# Minibinder substitutions against a DUF4136 domain-containing protein

The target is a DUF4136 domain-containing protein from Flavobacteriaceae.

Target sequence: MKKTLLILFILVANIGCGQEISKTQLESDFLEYSNLISKREYKKAVDYMPTDFWNVYEKNEFLTGMERIGKQMDSISIDNLKIVKISETIESKNKKFRIITYSSDLEFDSSNIPERVIEKYKSQFGLENVKVDTINKLIEIKNNSQMASVYDENLNKWKYLEFNSQIITKVYGIETQAELKKYVR

Starting binder: RKDMAEKFKEALKDFSADELIIAFRAFPPPIFRIAFVAFEDEVDDDKDDDFSRKVRRFRRAFRRRR

Co-folded model of the target and the binder:
Amino acid sequence: MKKTLLILFILVANIGCGQEISKTQLESDFLEYSNLISKREYKKAVDYMPTDFWNVYEKNEFLTGMERIGKQMDSISIDNLKIVKISETIESKNKKFRIITYSSDLEFDSSNIPERVIEKYKSQFGLENVKVDTINKLIEIKNNSQMASVYDENLNKWKYLEFNSQIITKVYGIETQAELKKYVR
Amino acid sequence: RKDMAEKFKEALKDFSADELIIAFRAFPPPIFRIAFVAFEDEVDDDKDDDFSRKVRRFRRAFRRRR
Repeated sequence: MKKTLLILFILVANIGCGQEISKTQLESDFLEYSNLISKREYKKAVDYMPTDFWNVYEKNEFLTGMERIGKQMDSISIDNLKIVKISETIESKNKKFRIITYSSDLEFDSSNIPERVIEKYKSQFGLENVKVDTINKLIEIKNNSQMASVYDENLNKWKYLEFNSQIITKVYGIETQAELKKYVR
Repeated sequence: RKDMAEKFKEALKDFSADELIIAFRAFPPPIFRIAFVAFEDEVDDDKDDDFSRKVRRFRRAFRRRR
């Protein structure tokens, strides 16, 4: 009886500890990744992306693009990144995934934005998610998106990639994309 | 000061369509969608040159399904 309880305790402790460590790293590293992106620190941010992505896309070309595009768009501020929910672990083709639903607030100057463009923002982001502050001449947009987190077995860490059907299919295949999409709705 | 439409236009000149499409799809939060909507409203891209082809390809890649 005592040997059986000891064996069970060791097994339960290992499972529980591993899950807690992975979830804690998942959340803290998501927030740090998101913070680096918000500050346009792309050289640091790419370390949070899965190595699987780099087997398909050239890292230096991606970085060069992000550095120049993101800095050209520095008039858009990104605030208030929040985790809304995290899915259960999804296993596909010997890889572990979790879908992170998150929100962010985007803010930019409205002075040169005509009303027809504001209506397009309302259509794309939802009427309730677009606020026009006429006093401060700002447009505020609440964005809701999903990120795929992928567990790296070699590093014992979760890595992050925005969920996009074409990118996920190219990197992980159509079967994995279909499984993950069930949690993106 | 340059507005978002002009900044997005400069980015289109500097990069291939493939680089922008990958960045736009893989980049969390949708900064480029905000800029693209403003740019798209100001441009007529029916000319047949390299820049107009890039804009049409980019627009096609990021339209919502109907």

Every structure and every change in binding here is a computed prediction, not a measurement.

## Round 1

The binder takes tyrosine in place of both Pro29, a loop residue against target Ile78 and Leu106, and Arg33, which rests on target Phe125 from helix 3. The pair leaves predicted affinity about level, so the starting design remains the parent.

Tyr29 gives up the proline's contacts and only grazes target Gln124, while Tyr33 lies against Gln124 and Phe125. Gains and losses may cancel.

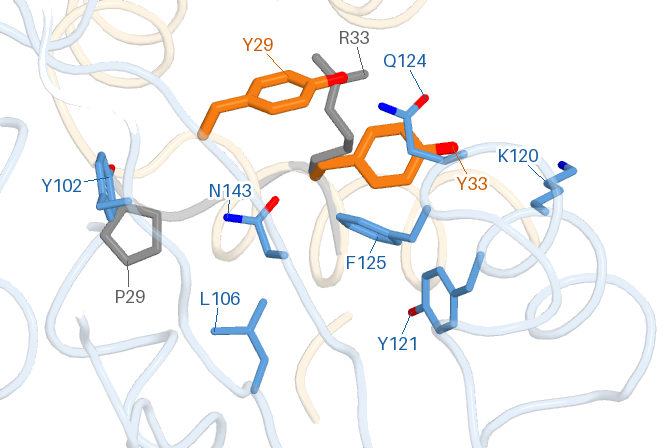
Tyrosines in place of Pro29 and Arg33 near target Leu106, Gln124 and Phe125, with old side chains gray, new ones orange and target residues blue. Here and below, any dashes link polar atoms that lie close in one sampled model; the description keeps to bonds found in a majority of the models.

## Round 2

Proline goes in place of Asp14, glycine in place of Ala23, glutamate in place of Ala26 and serine in place of Pro29. Asp14 forms a salt bridge with target Arg68, Ala23 skims the target, and Ala26 sits against target Phe53 and Phe62. This form is predicted to perform worse than the parent and is dropped.

The binder shifts. The salt bridge goes, Gly23 and Ser29 make no lasting contact, and Glu26 hydrogen-bonds to target Asn164. A charge probably suits the aromatic patch poorly, though any of the substitutions could contribute.

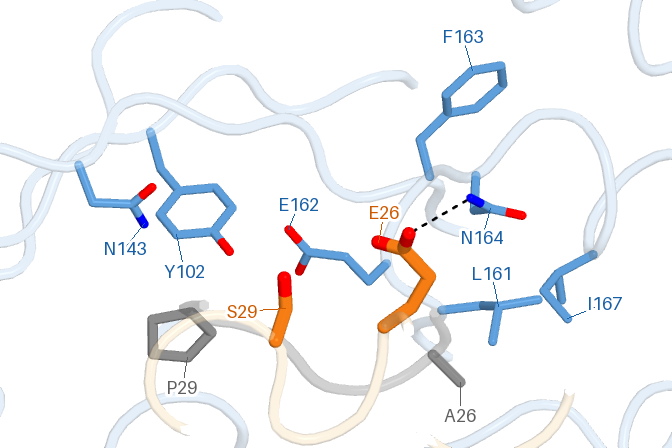
Glutamate in place of Ala26 and serine in place of Pro29, with target Tyr102, Asn143 and Asn164.

## Round 3

This round puts histidine in place of Asp14, lysine in place of Arg25, and leucine in place of both Ala23 and Ile31. Arg25, in helix 2, lies along target Asn164, Gln166 and Ile167; Ile31 meets target Met73, Ile76 and Ile78. The prediction is parity, and the parent stays.

Lys25 keeps the arginine's partners and hydrogen-bonds to Gln166, suggesting that another long, basic side chain can serve. His14 hydrogen-bonds to target Arg68. Leu23 settles on target Phe62, Gly65 and Met66, while Leu31 loses Met73.

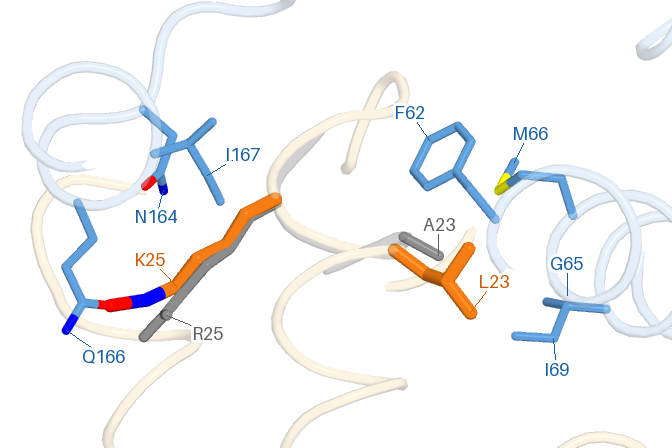
Lysine in place of Arg25 and leucine in place of Ala23, with target Phe62, Met66, Asn164 and Gln166.

## Round 4

Methionine goes in place of Ala26 and glutamate in place of Ile34. From helix 3, Ile34 fills a hydrophobic pocket of target Ile76, Leu106, Phe108, Tyr121, Phe125 and Ile141. In simulations, the variant binds far less favorably than the parent and is discarded.

No reliable complex emerges. Burying a carboxylate in that pocket is probably costly, and methionine may also crowd position 26.

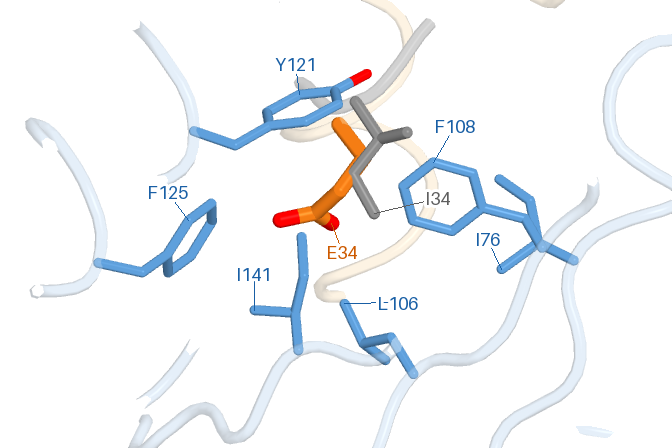
Glutamate in place of Ile34, with target Leu106, Phe108, Tyr121 and Phe125.

## Round 5

The binder takes alanine in place of Phe8, methionine in place of Phe15, asparagine in place of Arg25 and serine in place of Ala35. Phe8 and Ala35 touch target Met73, and Phe15 covers target Gly65, Arg68 and Ile69. These changes sharply decrease predicted affinity and are not kept.

The binder's placement becomes uncertain, so contacts cannot explain the loss. Removing two aromatic rings and shortening residue 25 are plausible causes.

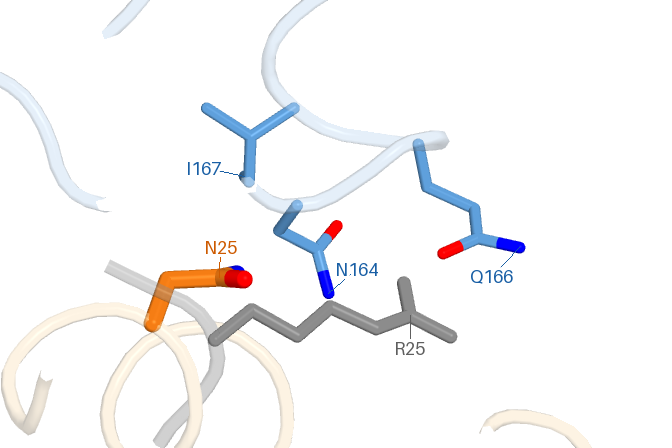
Asparagine in place of Arg25, laid onto the parent's pose beside target Asn164, Gln166 and Ile167.

## Round 6

Helix 1 takes arginine in place of Lys7, leucine in place of Ala11 and glutamate in place of Asp14; helix 2 takes threonine in place of Ile22. On the target, Lys7 touches Gln72 and pairs with Asp74, Ala11 brushes Ile69 and Gln72, Asp14 pairs with Arg68, and Ile22 meets Tyr57 and Phe62. This form is predicted to perform better and becomes the parent.

Arg7 keeps its salt bridge and adds hydrogen bonding to Gln72. Leu11 reaches Arg68, Ile69 and Gln72, Glu14 both pairs with and lies along Arg68, and Thr22 retains only Tyr57. Fuller coverage of this target helix probably helps, but no substitution can be credited alone.

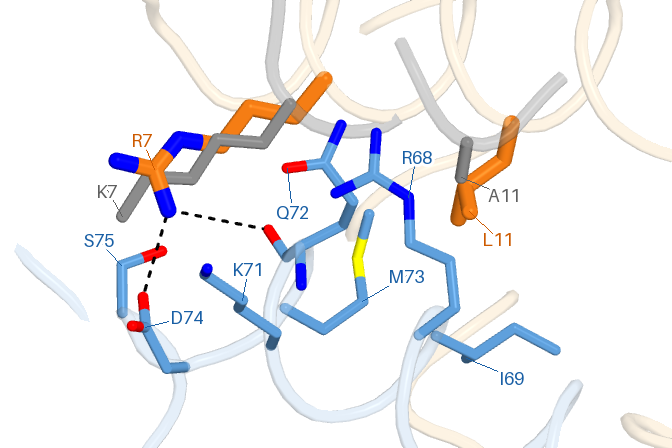
Arginine in place of Lys7 and leucine in place of Ala11, with target Arg68, Ile69, Gln72 and Asp74.

## Round 7

Serine goes in place of Ala26, beside target Phe53 and Phe62, and threonine in place of Arg66, the binder's last residue, which has no stable target contact. The prediction is an affinity loss, so the parent stands.

Ser26 still touches both rings, and Thr66 makes only glancing contacts. The contacts offer no clear explanation, though a hydroxyl may be unwelcome on this nonpolar patch.

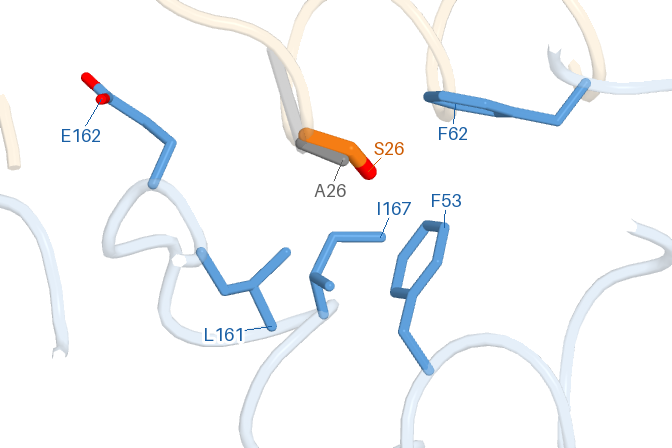
Serine in place of Ala26, with target Phe53 and Phe62.

## Round 8

Helix 3 takes lysine in place of Arg33, next to target Phe125, and asparagine in place of Asp41, which forms salt bridges with target Arg116 and Lys120. The modelled variant binds about as favorably as the parent, which is retained.

Lys33 touches target Gln124 and Phe125, and Asn41 hydrogen-bonds to Arg116. The salt bridges seem dispensable, perhaps because water weakens charge pairs at an interface's edge.

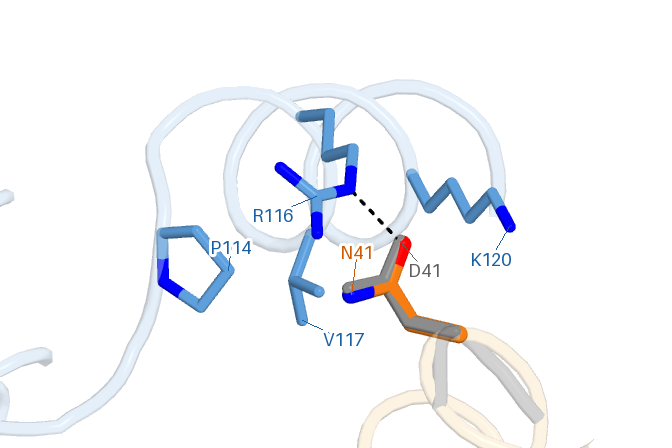
Asparagine in place of Asp41, with target Arg116, Val117 and Lys120.

## Round 9

The substitutions are glutamine in place of Arg7, isoleucine in place of Leu11, alanine in place of Arg25 and proline in place of Val37. Arg7 and Leu11 flank target Gln72, Arg25 reaches target Gln166, and Val37 rests on target Lys120 and Tyr121. Together they greatly decrease predicted affinity and are set aside.

Gln7 loses the salt bridge to target Asp74, Ile11 trades target Arg68 for Met73, and Ala25 falls short of Gln166. Pro37 keeps the valine's contacts but may strain helix 3.

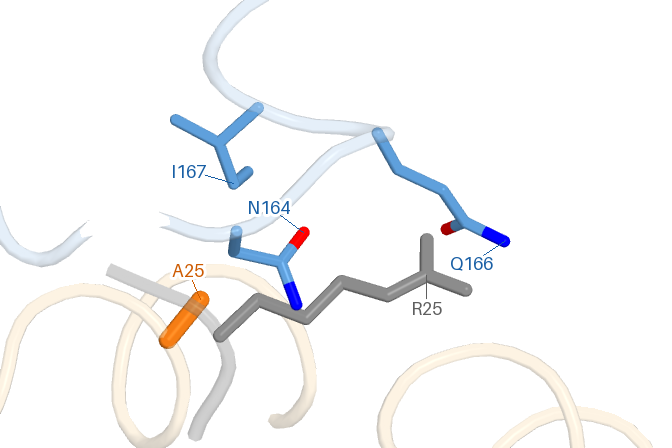
Alanine in place of Arg25, with target Asn164, Gln166 and Ile167.

## Round 10

The binder takes serine in place of Arg25, valine in place of Phe27, tyrosine in place of Ile34 and phenylalanine in place of Val37. Phe27, in the loop after helix 2, sits against target Ile37, Tyr42 and Met66, and Ile34 occupies its hydrophobic pocket. This form is predicted to perform far worse than the parent and is dropped.

Of their target partners, Ser25 keeps only Asn164 and Val27 loses Tyr42, while Phe37 reaches Gln124 and Phe125. Tyr34 hydrogen-bonds to target Asn143 but loses Ile76, Phe108 and Ile141, suggesting that its ring fits the pocket poorly.

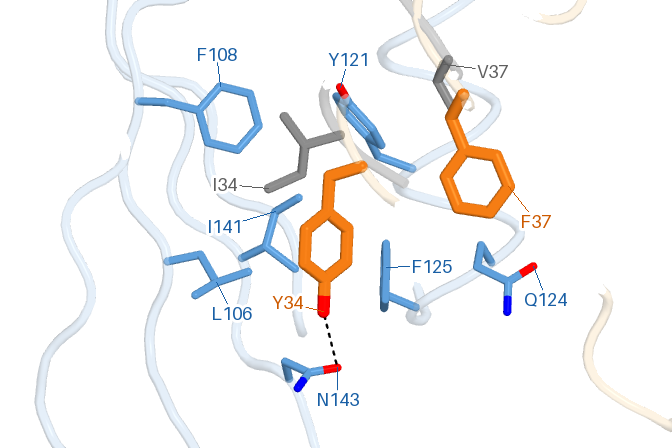
Tyrosine in place of Ile34 and phenylalanine in place of Val37, with target Phe108, Tyr121, Phe125 and Asn143.

## Round 11

Phenylalanine goes in place of Arg7, lysine in place of Leu11, and leucine in place of both Phe27 and Ala35. The old residues meet target Asp74, Ile69, Tyr42 and Met73, respectively. The prediction is a large affinity loss, and the parent stays.

The complex is too uncertain to show contacts. Phenylalanine cannot pair with Asp74, and Lys11 would bring a positive charge near target Arg68, but both explanations are tentative.

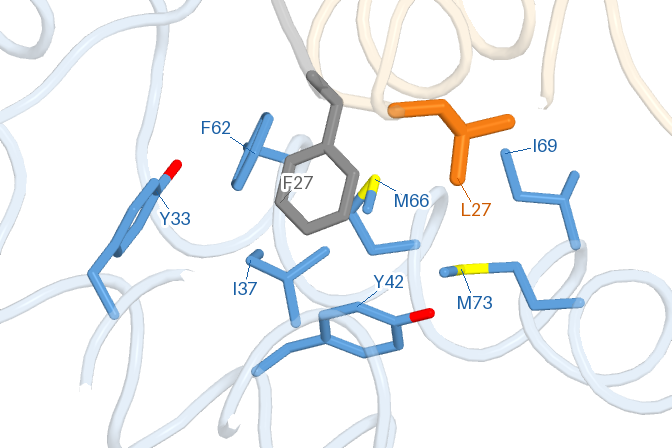
Leucine in place of Phe27, with target Ile37, Tyr42 and Met66.

## Round 12

The binder takes leucine in place of Arg25, beside target Asn164, Gln166 and Ile167, and alanine in place of Pro29, which now touches target Ile78. In simulations, the variant binds much less favorably than the parent and is discarded.

Leu25 loses Gln166, and Ala29 has no persistent contact. Since round 1 tolerates losing the proline's contacts, the loss of a long, basic residue 25 is the likelier cause, though it is not isolated.

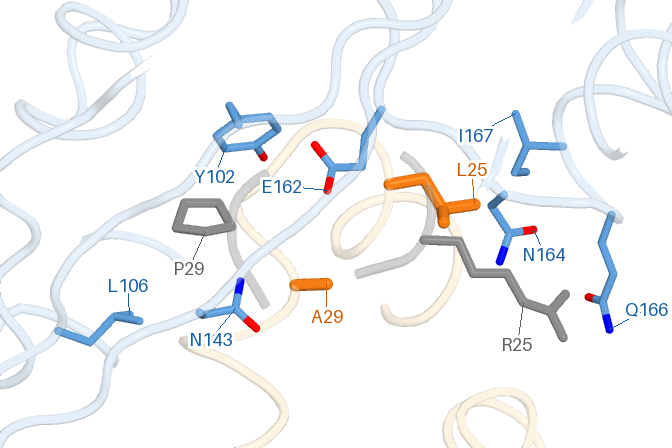
Leucine in place of Arg25 and alanine in place of Pro29, with target Leu106, Asn164 and Gln166.

## Round 13

This round puts valine in place of Arg7, phenylalanine in place of Arg25, and leucine in place of both Phe15 and Ile31. Their main target partners are Asp74, the Asn164 region, Arg68 and Ile76, respectively. The changes lower predicted affinity steeply and are not kept.

Val7 loses its polar bonds, Leu15 retains only target Gly65, and Phe25 only Asn164. Leu31 preserves the isoleucine's contacts, so the other substitutions more probably account for the loss.

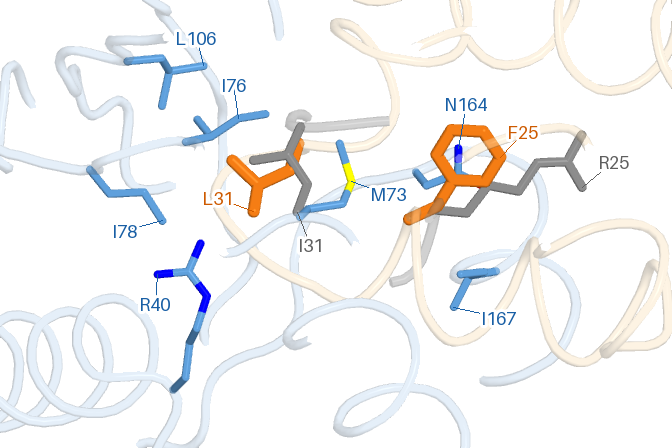
Leucine in place of Ile31 and phenylalanine in place of Arg25, with target Met73, Ile76, Ile78 and Asn164.

## Round 14

Tryptophan goes in place of Phe8, against target Met73, and tyrosine in place of Arg33, against target Phe125. This form is predicted to perform worse, so the parent stands.

Trp8 still touches Met73, Tyr33 adds target Gln124, and binder Asp41 loses its salt bridge to target Lys120. The last two changes also occur in round 1 without a net penalty, which hints at the bulkier tryptophan, though the contacts do not settle it.

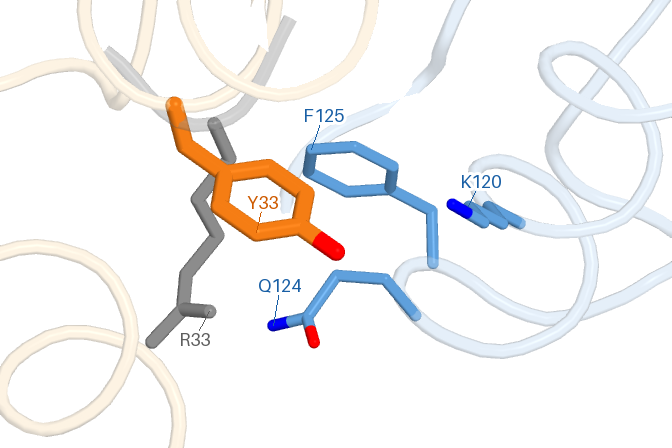
Tyrosine in place of Arg33, with target Lys120, Gln124 and Phe125.

## Round 15

The binder takes glutamine in place of Arg25, arginine in place of Ala26, tryptophan in place of Phe27 and histidine in place of Ile34. Arg25 lies by target Gln166, and the others occupy largely hydrophobic sites. The prediction is a large affinity loss, and the variant is dropped.

No dependable binding pose is found. Extra bulk at 26 and 27, or a polar ring in the pocket around 34, could each be responsible.

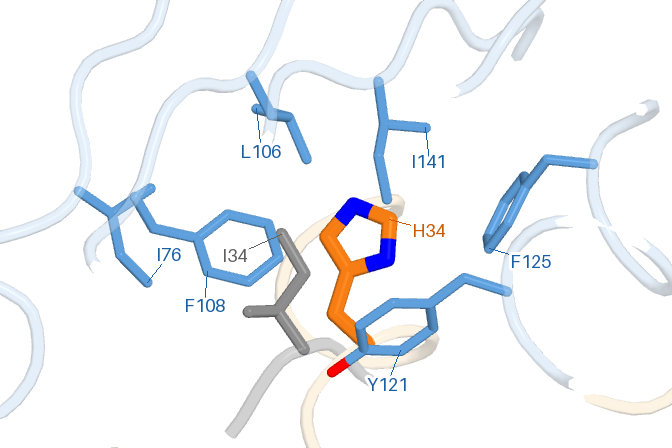
Histidine in place of Ile34, with target Leu106, Phe108, Tyr121 and Phe125.

## Round 16

Leucine goes in place of Met4, which touches target Ile76 and Phe108, and isoleucine in place of Ala23, which only skims target Phe62, Met66 and Ile69. The modelled variant binds more favorably and becomes the parent.

Leu4 keeps the methionine's partners, while Ile23 rests against target Phe62, Gly65 and Ile69. Filling the space over the glycine may help, but leucine at 23 brings no net gain in round 3, so shape or the accompanying substitutions probably matter too.

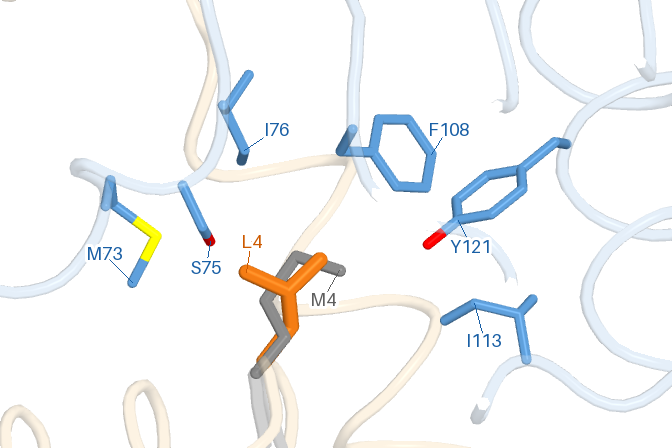
Leucine in place of Met4, with target Met73, Ile76 and Phe108.

## The final design

The best design carries the substitutions of rounds 6 and 16. It is predicted to bind far better than the starting binder, with a confidently modelled interface.

Final binder: RKDLAERFKELLKEFSADELITIFRAFPPPIFRIAFVAFEDEVDDDKDDDFSRKVRRFRRAFRRRR

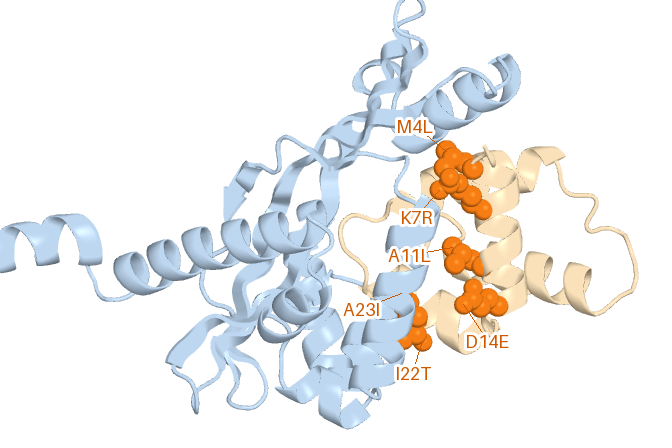
The whole final complex, with the target pale blue, the binder pale orange and side chains that differ from the start as orange spheres.

## What this target wants

Because substitutions come in groups, preferences at single positions are inferences. The predictions favor a hydrophobic core: isoleucine at binder position 34 in the pocket around target Phe108 and Tyr121, phenylalanine at 27 against target Tyr42 and Met66, and a small, nonpolar alanine at 26 against target Phe53 and Phe62. Branched aliphatic side chains suit binder positions 4 and 31, near target Ile76, and 11 and 23, near target Ile69.

Around that core, they favor arginine or lysine at binder position 25, reaching target Gln166; a basic residue at 7, pairing with target Asp74; and glutamate at 14, beside target Arg68. Binder positions 33 and 41 appear more tolerant.

The predictions argue against uncharged replacements at 7 or 25, polar or larger side chains at 26, charged or aromatic ones at 34, and giving up the binder's phenylalanines at 8, 15 or 27.